# Tuning a nanobody against a Bradyrhizobium Ig-like domain

The starting design is a nanobody that sits against the strands and neighboring loops of its target, an Ig-like domain-containing protein from Bradyrhizobium. All structures and binding outcomes here are computed predictions, untested by experiment.

Target sequence: MISTFTKTIGIVVFAGLVMAGPAAARSCIVPNIKTLDNQTVSGTMYVVSGKSCSIIVTSTRGPIFSARVVTPPSKGSVSINGNRVVYVARPGYIGDDRFVYARQGLDTINRPITRTIDVSVKVSDRL

Starting nanobody: EVQLVESGGGVVQPGGSLRLSCVASRITVSTSSMAWYRQTPGNQRDWLATIVFDGSTYYADSVKGRFTVSRDNAKNTVYLQMNSLRPEDTALYYCRDFNYNYWGQGTLVTVSS

Folding the sequences together gives this model.
Amino acid sequence: MISTFTKTIGIVVFAGLVMAGPAAARSCIVPNIKTLDNQTVSGTMYVVSGKSCSIIVTSTRGPIFSARVVTPPSKGSVSINGNRVVYVARPGYIGDDRFVYARQGLDTINRPITRTIDVSVKVSDRL
Amino acid sequence: EVQLVESGGGVVQPGGSLRLSCVASRITVSTSSMAWYRQTPGNQRDWLATIVFDGSTYYADSVKGRFTVSRDNAKNTVYLQMNSLRPEDTALYYCRDFNYNYWGQGTLVTVSS
Repeated sequence: MISTFTKTIGIVVFAGLVMAGPAAARSCIVPNIKTLDNQTVSGTMYVVSGKSCSIIVTSTRGPIFSARVVTPPSKGSVSINGNRVVYVARPGYIGDDRFVYARQGLDTINRPITRTIDVSVKVSDRL
Repeated sequence: EVQLVESGGGVVQPGGSLRLSCVASRITVSTSSMAWYRQTPGNQRDWLATIVFDGSTYYADSVKGRFTVSRDNAKNTVYLQMNSLRPEDTALYYCRDFNYNYWGQGTLVTVSS
């Protein structure tokens, strides 16, 4: 075993493991919700049964005053915590759910704006 | 149910001042985002000012520098201090809660000489 740099190359193991290593299983995925073009108001949420999943309500175009639930889900529950919309998947439920929230704030020219987001929830046992 | 009750409206001369109050029940003002609007006959309600749950404040361009929104958490009350009042500020003034989307009944402000 002459090459200490070979051992250092064997360190590819931990570098590669760090990159692709055992991340905790994901329990929540929210693909980017595009509200900047064409006023698109659809969103999708992937969540593990019995776990929670949050949408952080932020904007690059102006301050956000609040969010509120417009249509609650029929299977899980949703609540507002500051700038977060928090969905909790019912333990043992697998399937679809849906909720609608609104966010209120100002646009880039200091005018009130409200956008409504219709969220399709996919609840599974793993992601 | 949530109730918002505005008061402090009245008749005032141009250049005068008024302070409006909005007393809330069944919600906590300090954890809510609260706003003031006004309405003239035949028109939509116009946004004036907001105090966000984190205490940040925002104003419409038409009232910035003349109006100040504030709150007293112990009294569960939101205020609108209106200075340098003009005849065009004559309107029915409403308090609004963004979290549950409730409105008060309004308080009338008349600015006339």

Numbering runs sequentially along each chain, not by an antibody scheme. The binder surrounds target F65 with framework residue W47, CDR2 residues T50, V52 and Y58, and CDR3 residue F98, while S33 in CDR1 hydrogen-bonds to its backbone. Binder Y59 and D61 hydrogen-bond to target N110, and binder R96 and N101 lie near target R68.

## Trial 1

What happens when CDR1 and CDR2 receive tyrosines, as in S33Y+T50Y+F53Y?

Result: Predicted binding is sharply reduced. Originally, binder S33 and T50 meet target F65, and binder F53 rests on target G82. The variant has no reliable placement. Rings may crowd the space that serine and threonine fill, but no single replacement can be blamed.

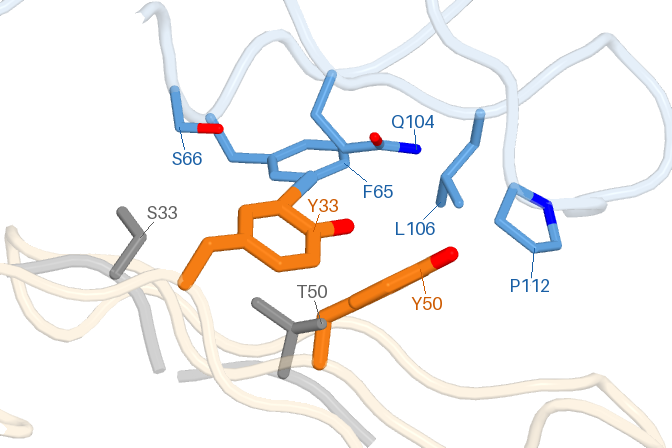
S33Y+T50Y near target F65, S66 and Q104, with old side chains gray, new ones orange and target residues blue. These views use one predicted model apiece and draw its polar contacts as dashes; only those that persist from model to model count as bonds in the text.

## Trial 2

How does the starting design respond to Y58K+Y59F+N99K?

Result: It underperforms badly in silico, and its position becomes uncertain. In CDR2, Y58 had covered target P63, F65 and L106, a hydrophobic patch that probably suits lysine poorly. In CDR3, N99 had hydrogen-bonded to target S66. Binder Y59 reaches target N110 through its backbone, which phenylalanine could in principle also do.

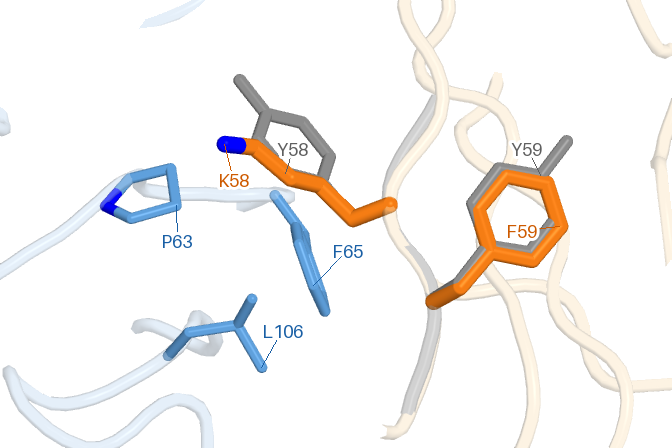
Y58K+Y59F laid onto the earlier pose, beside target P63, F65 and L106.

## Trial 3

Does it matter if S56K adds a positive charge to CDR2?

Result: Predicted binding is essentially unchanged. Neither serine nor lysine keeps a contact with the target, so the charge seems to have no partner. The starting design remains the running best.

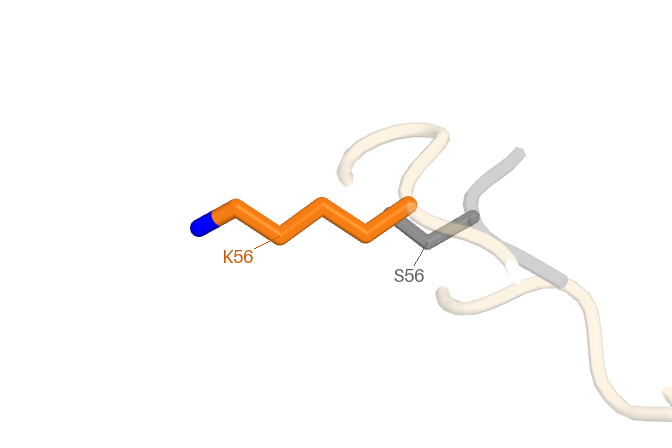
S56K, with no target residue near enough to draw.

## Trial 4

What does a negative charge in CDR3 do, by way of N101D?

Result: The replacement is predicted to be harmless, but is not kept. Binder N101 lies against target R68, so aspartate might be expected to form a salt bridge, yet it only grazes the arginine. Elsewhere, binder S33 gains packing against target F65, with no net benefit.

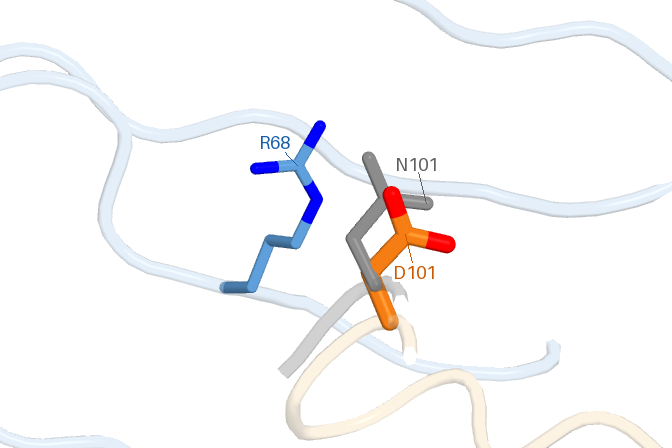
N101D beside target R68.

## Trial 5

What if N99G removes a CDR3 side chain?

Result: The predicted effect is negative. The hydrogen bond to target S66 disappears, glycine merely brushes S66 and R68, and binder N101 no longer rests on R68. The asparagine may both grip the target and steady its own loop.

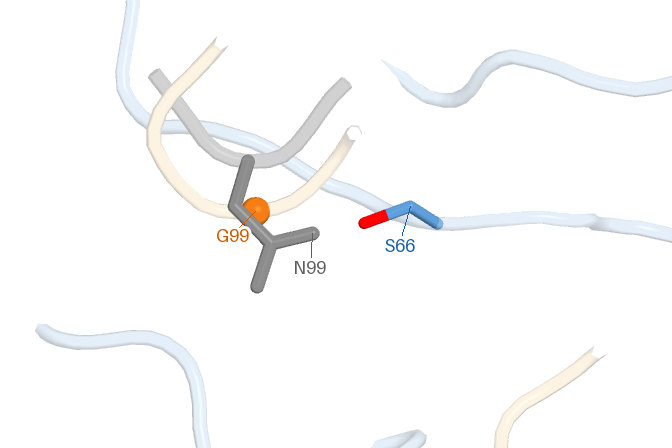
N99G beside target S66.

## Trial 6

How does CDR3 take R96K+F98M+N101I?

Result: The variant performs about level with the running best in silico and is not adopted. Binder K96 stays positive and skims target Q104. M98 preserves packing against target F65 and Q104, as I101 does against target R68, although binder N99 loses its bond to target S66. Small gains and losses may cancel.

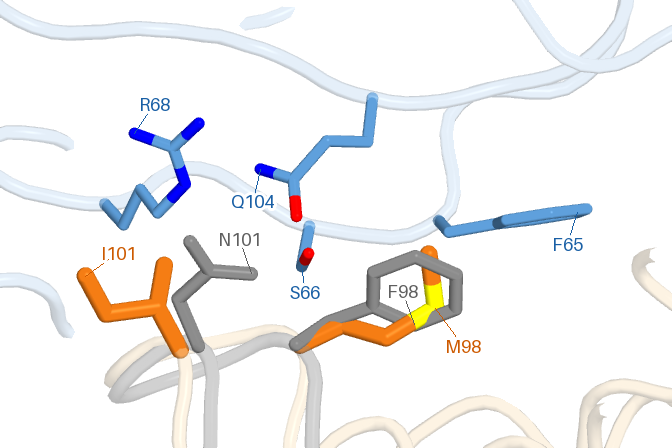
F98M+N101I among target F65, S66, R68 and Q104.

## Trial 7

What follows from R96H alone, at the base of CDR3?

Result: Predicted binding is improved, and this variant becomes the running best. Binder R96 had held a positive charge near target R68. Histidine is shorter, mostly neutral and makes no lasting target contact, so relief of repulsion is the likely explanation. Binder F98 also shifts from target F65 to A67 and R68, while binder S33 settles against F65. A residue can evidently help without making a contact of its own.

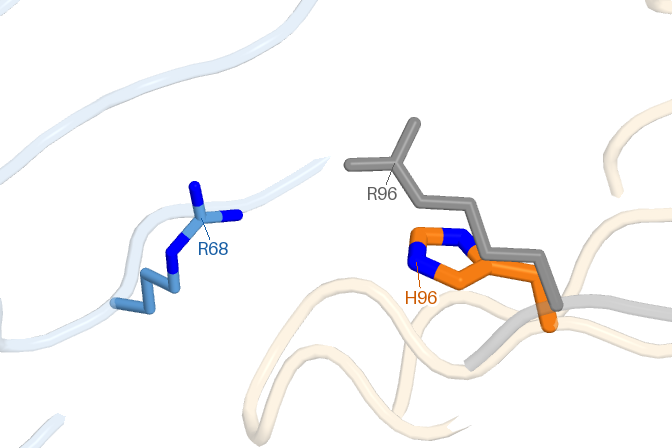
R96H near target R68.

## Trial 8

With R96H carried forward, what does F53P do in CDR2?

Result: It is predicted to destabilize the complex severely. The binder's phenyl ring had lain over target G82 and N83, where glycine's lack of a side chain allows a close approach. Proline removes that flat surface and constrains the backbone, either of which could explain why no convincing pose emerges.

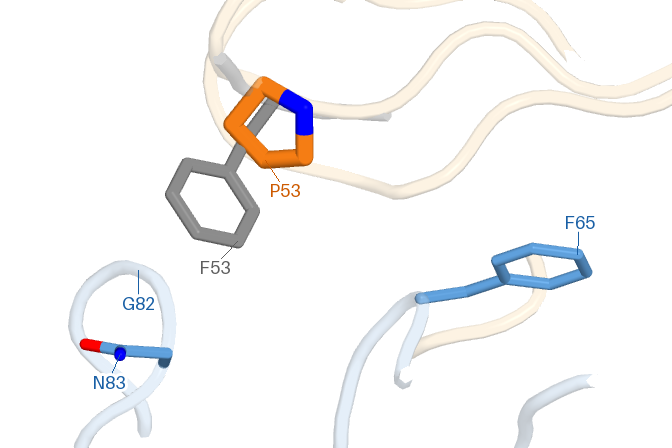
F53P laid onto the earlier pose, near target F65, G82 and N83.

## Trial 9

And what about F53V at the same position?

Result: The predicted effect is strongly negative, with no dependable pose. Valine is hydrophobic and lacks proline's backbone constraint, but it is short and branched. Together, the two replacements suggest that covering target G82 and N83 takes the reach and flatness of an aromatic ring.

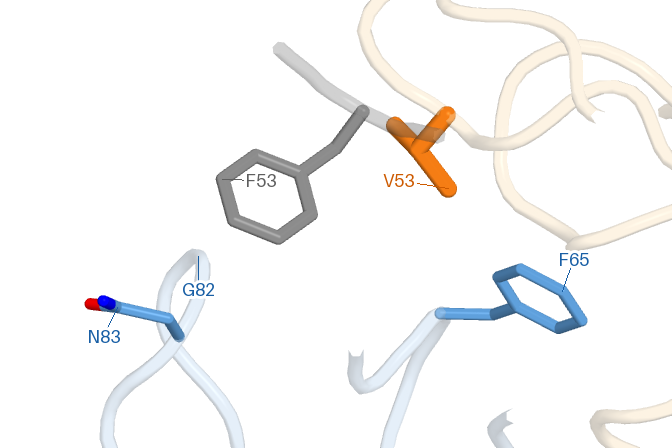
F53V near target F65, G82 and N83.

## Trial 10

How does CDR2 fare with Y58D?

Result: The variant underperforms in silico. The binder adopts a different pose, in which position 58 leaves target P63, F65 and L106 for a hydrogen bond to target Y46 and a salt bridge with target K122. These polar contacts apparently do not compensate for the original arrangement.

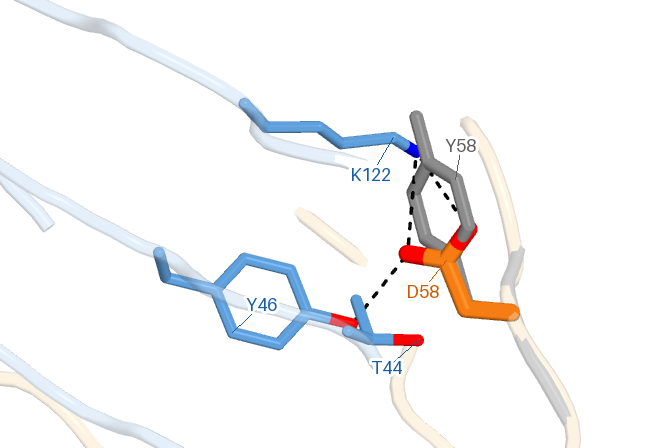
Y58D near target T44, Y46 and K122, with the old binder laid onto the new pose.

## Trial 11

What is the effect of V52S+G55D+T57L, all in CDR2?

Result: The combination is predicted to be very harmful, and the binder cannot be placed with confidence. Of the original residues, only V52 steadily touches the target, at F65. Serine would thin that hydrophobic contact, though replacing G55 could also strain the loop.

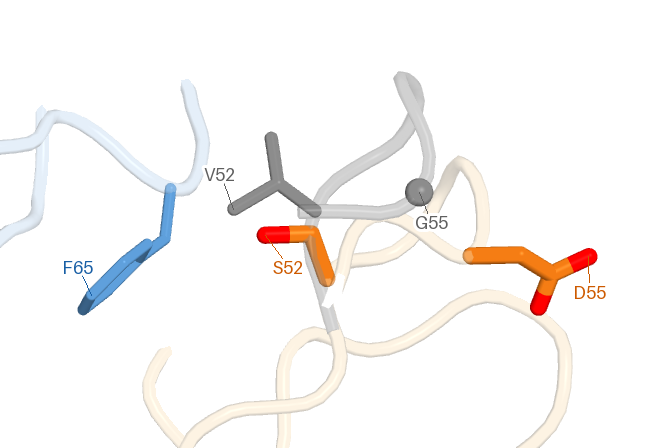
V52S+G55D with target F65.

## Trial 12

What does Y58K do on its own?

Result: Predicted binding is greatly reduced, and no trustworthy pose remains. A flexible, charged chain probably cannot stand in for the binder's ring against target P63, F65 and L106. This replacement may be enough to account for trial 2, although that variant lacks R96H.

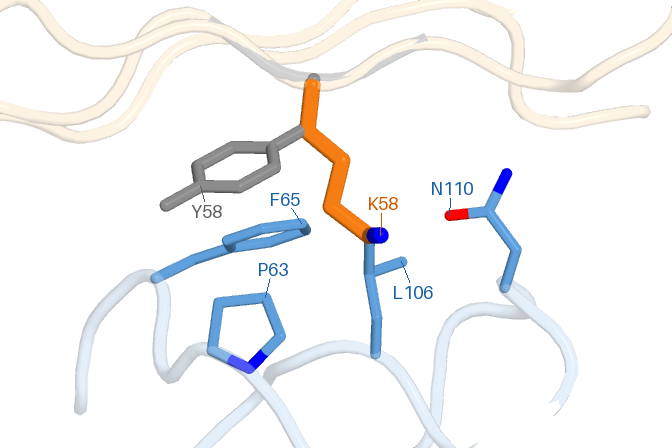
Y58K laid onto the earlier pose, beside target P63, F65, L106 and N110.

## Trial 13

What happens to the running best with F98R in CDR3?

Result: It underperforms by a wide margin in silico. Binder F98 had nestled among target S66, A67, R68, A102, R103, Q104 and T114. Arginine finds no settled arrangement, plausibly because it gives up the ring and brings positive charge toward the target's arginines.

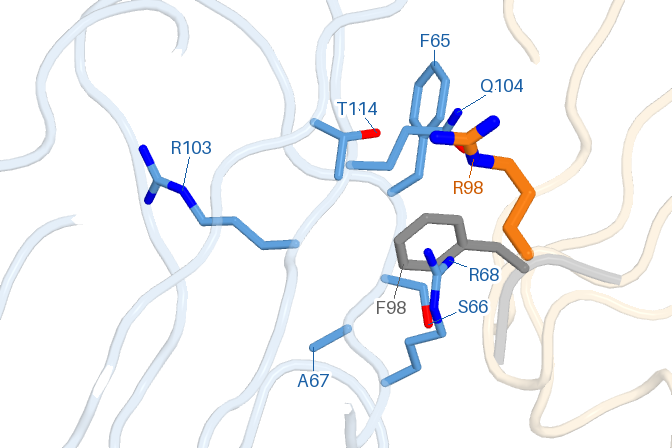
F98R laid onto the earlier pose, among target residues including A67, R68, R103 and Q104.

## Trial 14

How does S33R+T50N+F98N, which alters every CDR, compare?

Result: The predicted effect is heavily negative, leaving the pose unresolved. Binder S33 and T50 had fitted against target F65, where arginine may be too bulky and asparagine too polar. F98N also removes the ring beside target R68 and Q104. Their shares of the loss cannot be separated.

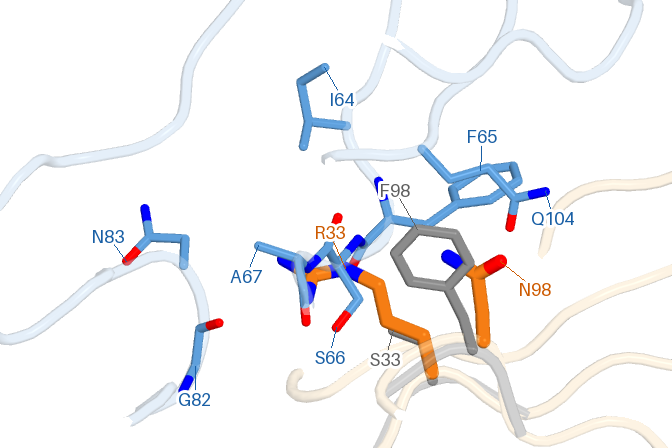
S33R+F98N laid onto the earlier pose, near target residues including F65, S66, A67 and Q104.

## Trial 15

What does T57L do by itself in CDR2?

Result: Predicted binding is about the same, so the running best stands. Neither side chain engages the target consistently. This points toward V52S, G55D or both as the trouble in trial 11.

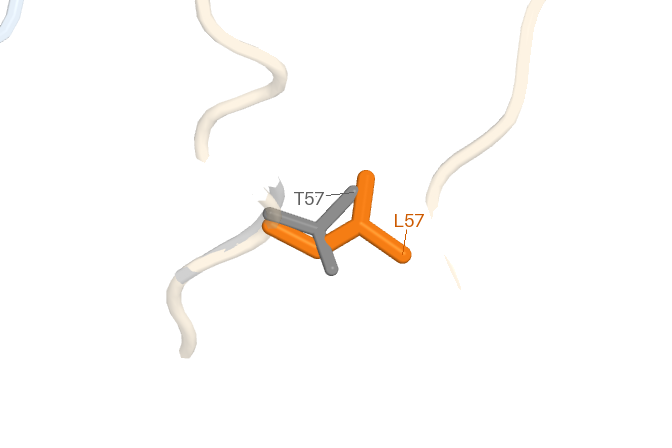
T57L, with no target residue within drawing distance.

## Trial 16

Where does F53Y+Y58V+N99E lead?

Result: It is predicted to destabilize the complex markedly, and no clear binding mode appears. Binder position 53 keeps a ring for target G82 and N83, but valine offers less cover for target P63, F65 and L106, and glutamate may not reproduce the bond to target S66. Any of these replacements could contribute.

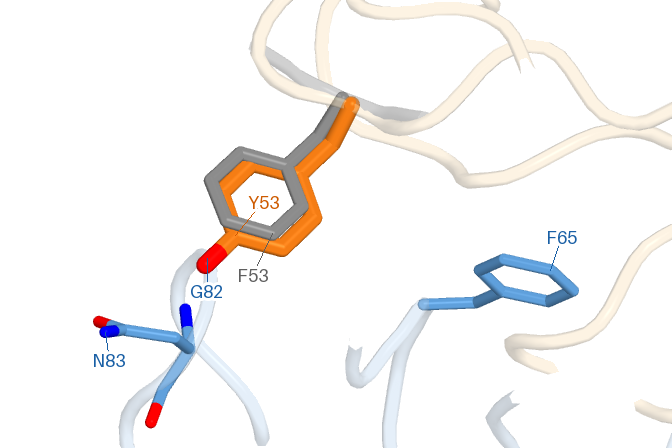
F53Y laid onto the earlier pose, near target F65, G82 and N83.

## Trial 17

What should we expect from V52D+Y58I+F98Y?

Result: Predicted binding is steeply reduced, with no credible placement. Binder V52 and Y58 had both touched target F65, which would now face a charge and a smaller side chain. The added hydroxyl at binder position 98 may also fit poorly between the target's strands, but it is not tested alone.

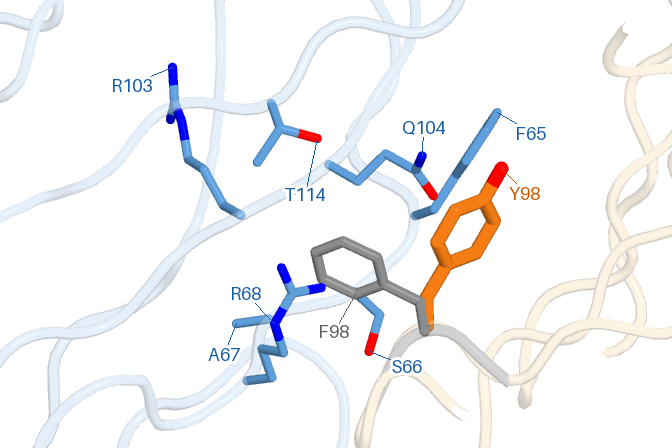
F98Y laid onto the earlier pose, among target residues including A67, R68, Q104 and T114.

## Trial 18

How do the polar replacements S33N+Y58S+N99T perform?

Result: They are predicted to be highly harmful, and the pose is again uncertain. Losing the binder's Y58 ring is a plausible cause, given trials 10 and 12. The other replacements may disturb hydrogen bonds to target S66 and the F65 backbone.

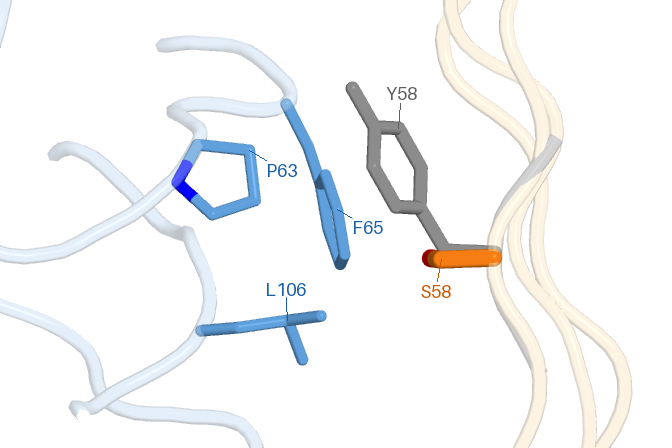
Y58S laid onto the earlier pose, beside target P63, F65 and L106.

## Trial 19

What comes of F53W+S56K+Y100N, across CDR2 and CDR3?

Result: The variant outperforms the running best in silico and takes its place. Binder W53 still covers target G82 and N83 and adds a hydrogen bond to the target's F65 backbone; unlike phenylalanine, tryptophan has a ring NH to donate. Binder positions 56 and 100 make no persistent target contact before or after, and F98 loses touch with target A102. F53W is the likeliest source of the gain, especially as S56K was neutral earlier, but no variant isolates it.

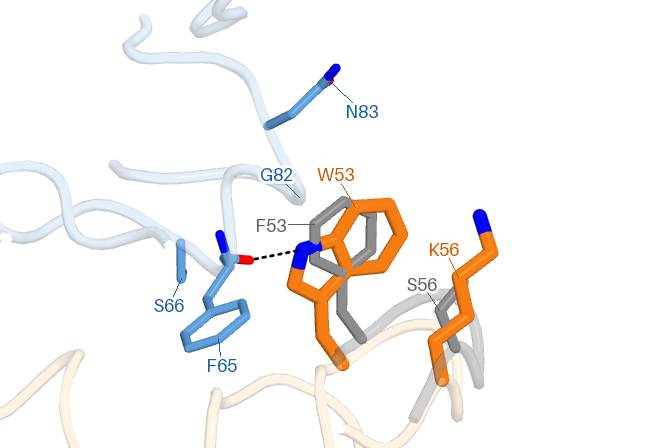
F53W+S56K with target F65, S66, G82 and N83.

## What this target wants

The overall best design carries F53W+S56K+R96H+Y100N. It far outperforms the start in silico, and its interface is modelled with confidence.

Final nanobody: EVQLVESGGGVVQPGGSLRLSCVASRITVSTSSMAWYRQTPGNQRDWLATIVWDGKTYYADSVKGRFTVSRDNAKNTVYLQMNSLRPEDTALYYCHDFNNNYWGQGTLVTVSS

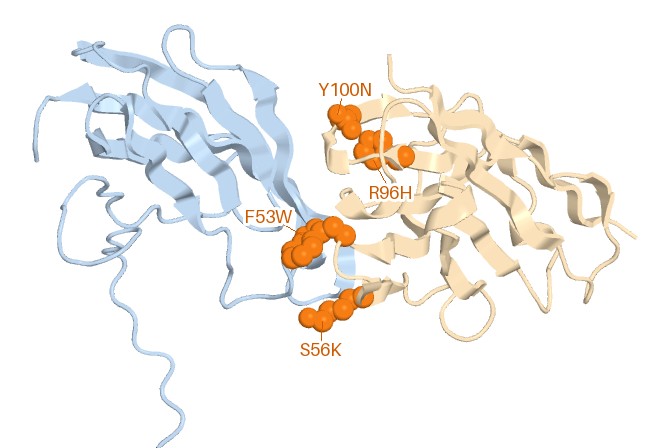
The whole final complex, with the target pale blue, the binder pale orange and side chains that differ from the start as orange spheres.

The predictions favor a close fit around target F65, with compact, uncharged side chains at binder positions 33, 50 and 52, although changes there are tested only in combination. They also favor aromatic rings: binder Y58 over target P63, F65 and L106, tryptophan or phenylalanine at position 53 over target G82 and N83, and binder F98 between the target strands bearing R68 and Q104. Methionine at 98 is tolerated in one combination.

Around this core, the modelled framework contributes W47 against target L106 and P112, and a hydrogen bond from Y37 to target Q104. Binder D61 and the Y59 backbone hold target N110, and keeping binder N99 for target S66 is favored.

The predictions argue against charge at binder position 58, small aliphatic residues at 53, glycine at 99, and arginine at 96 or 98, where it would face target R68.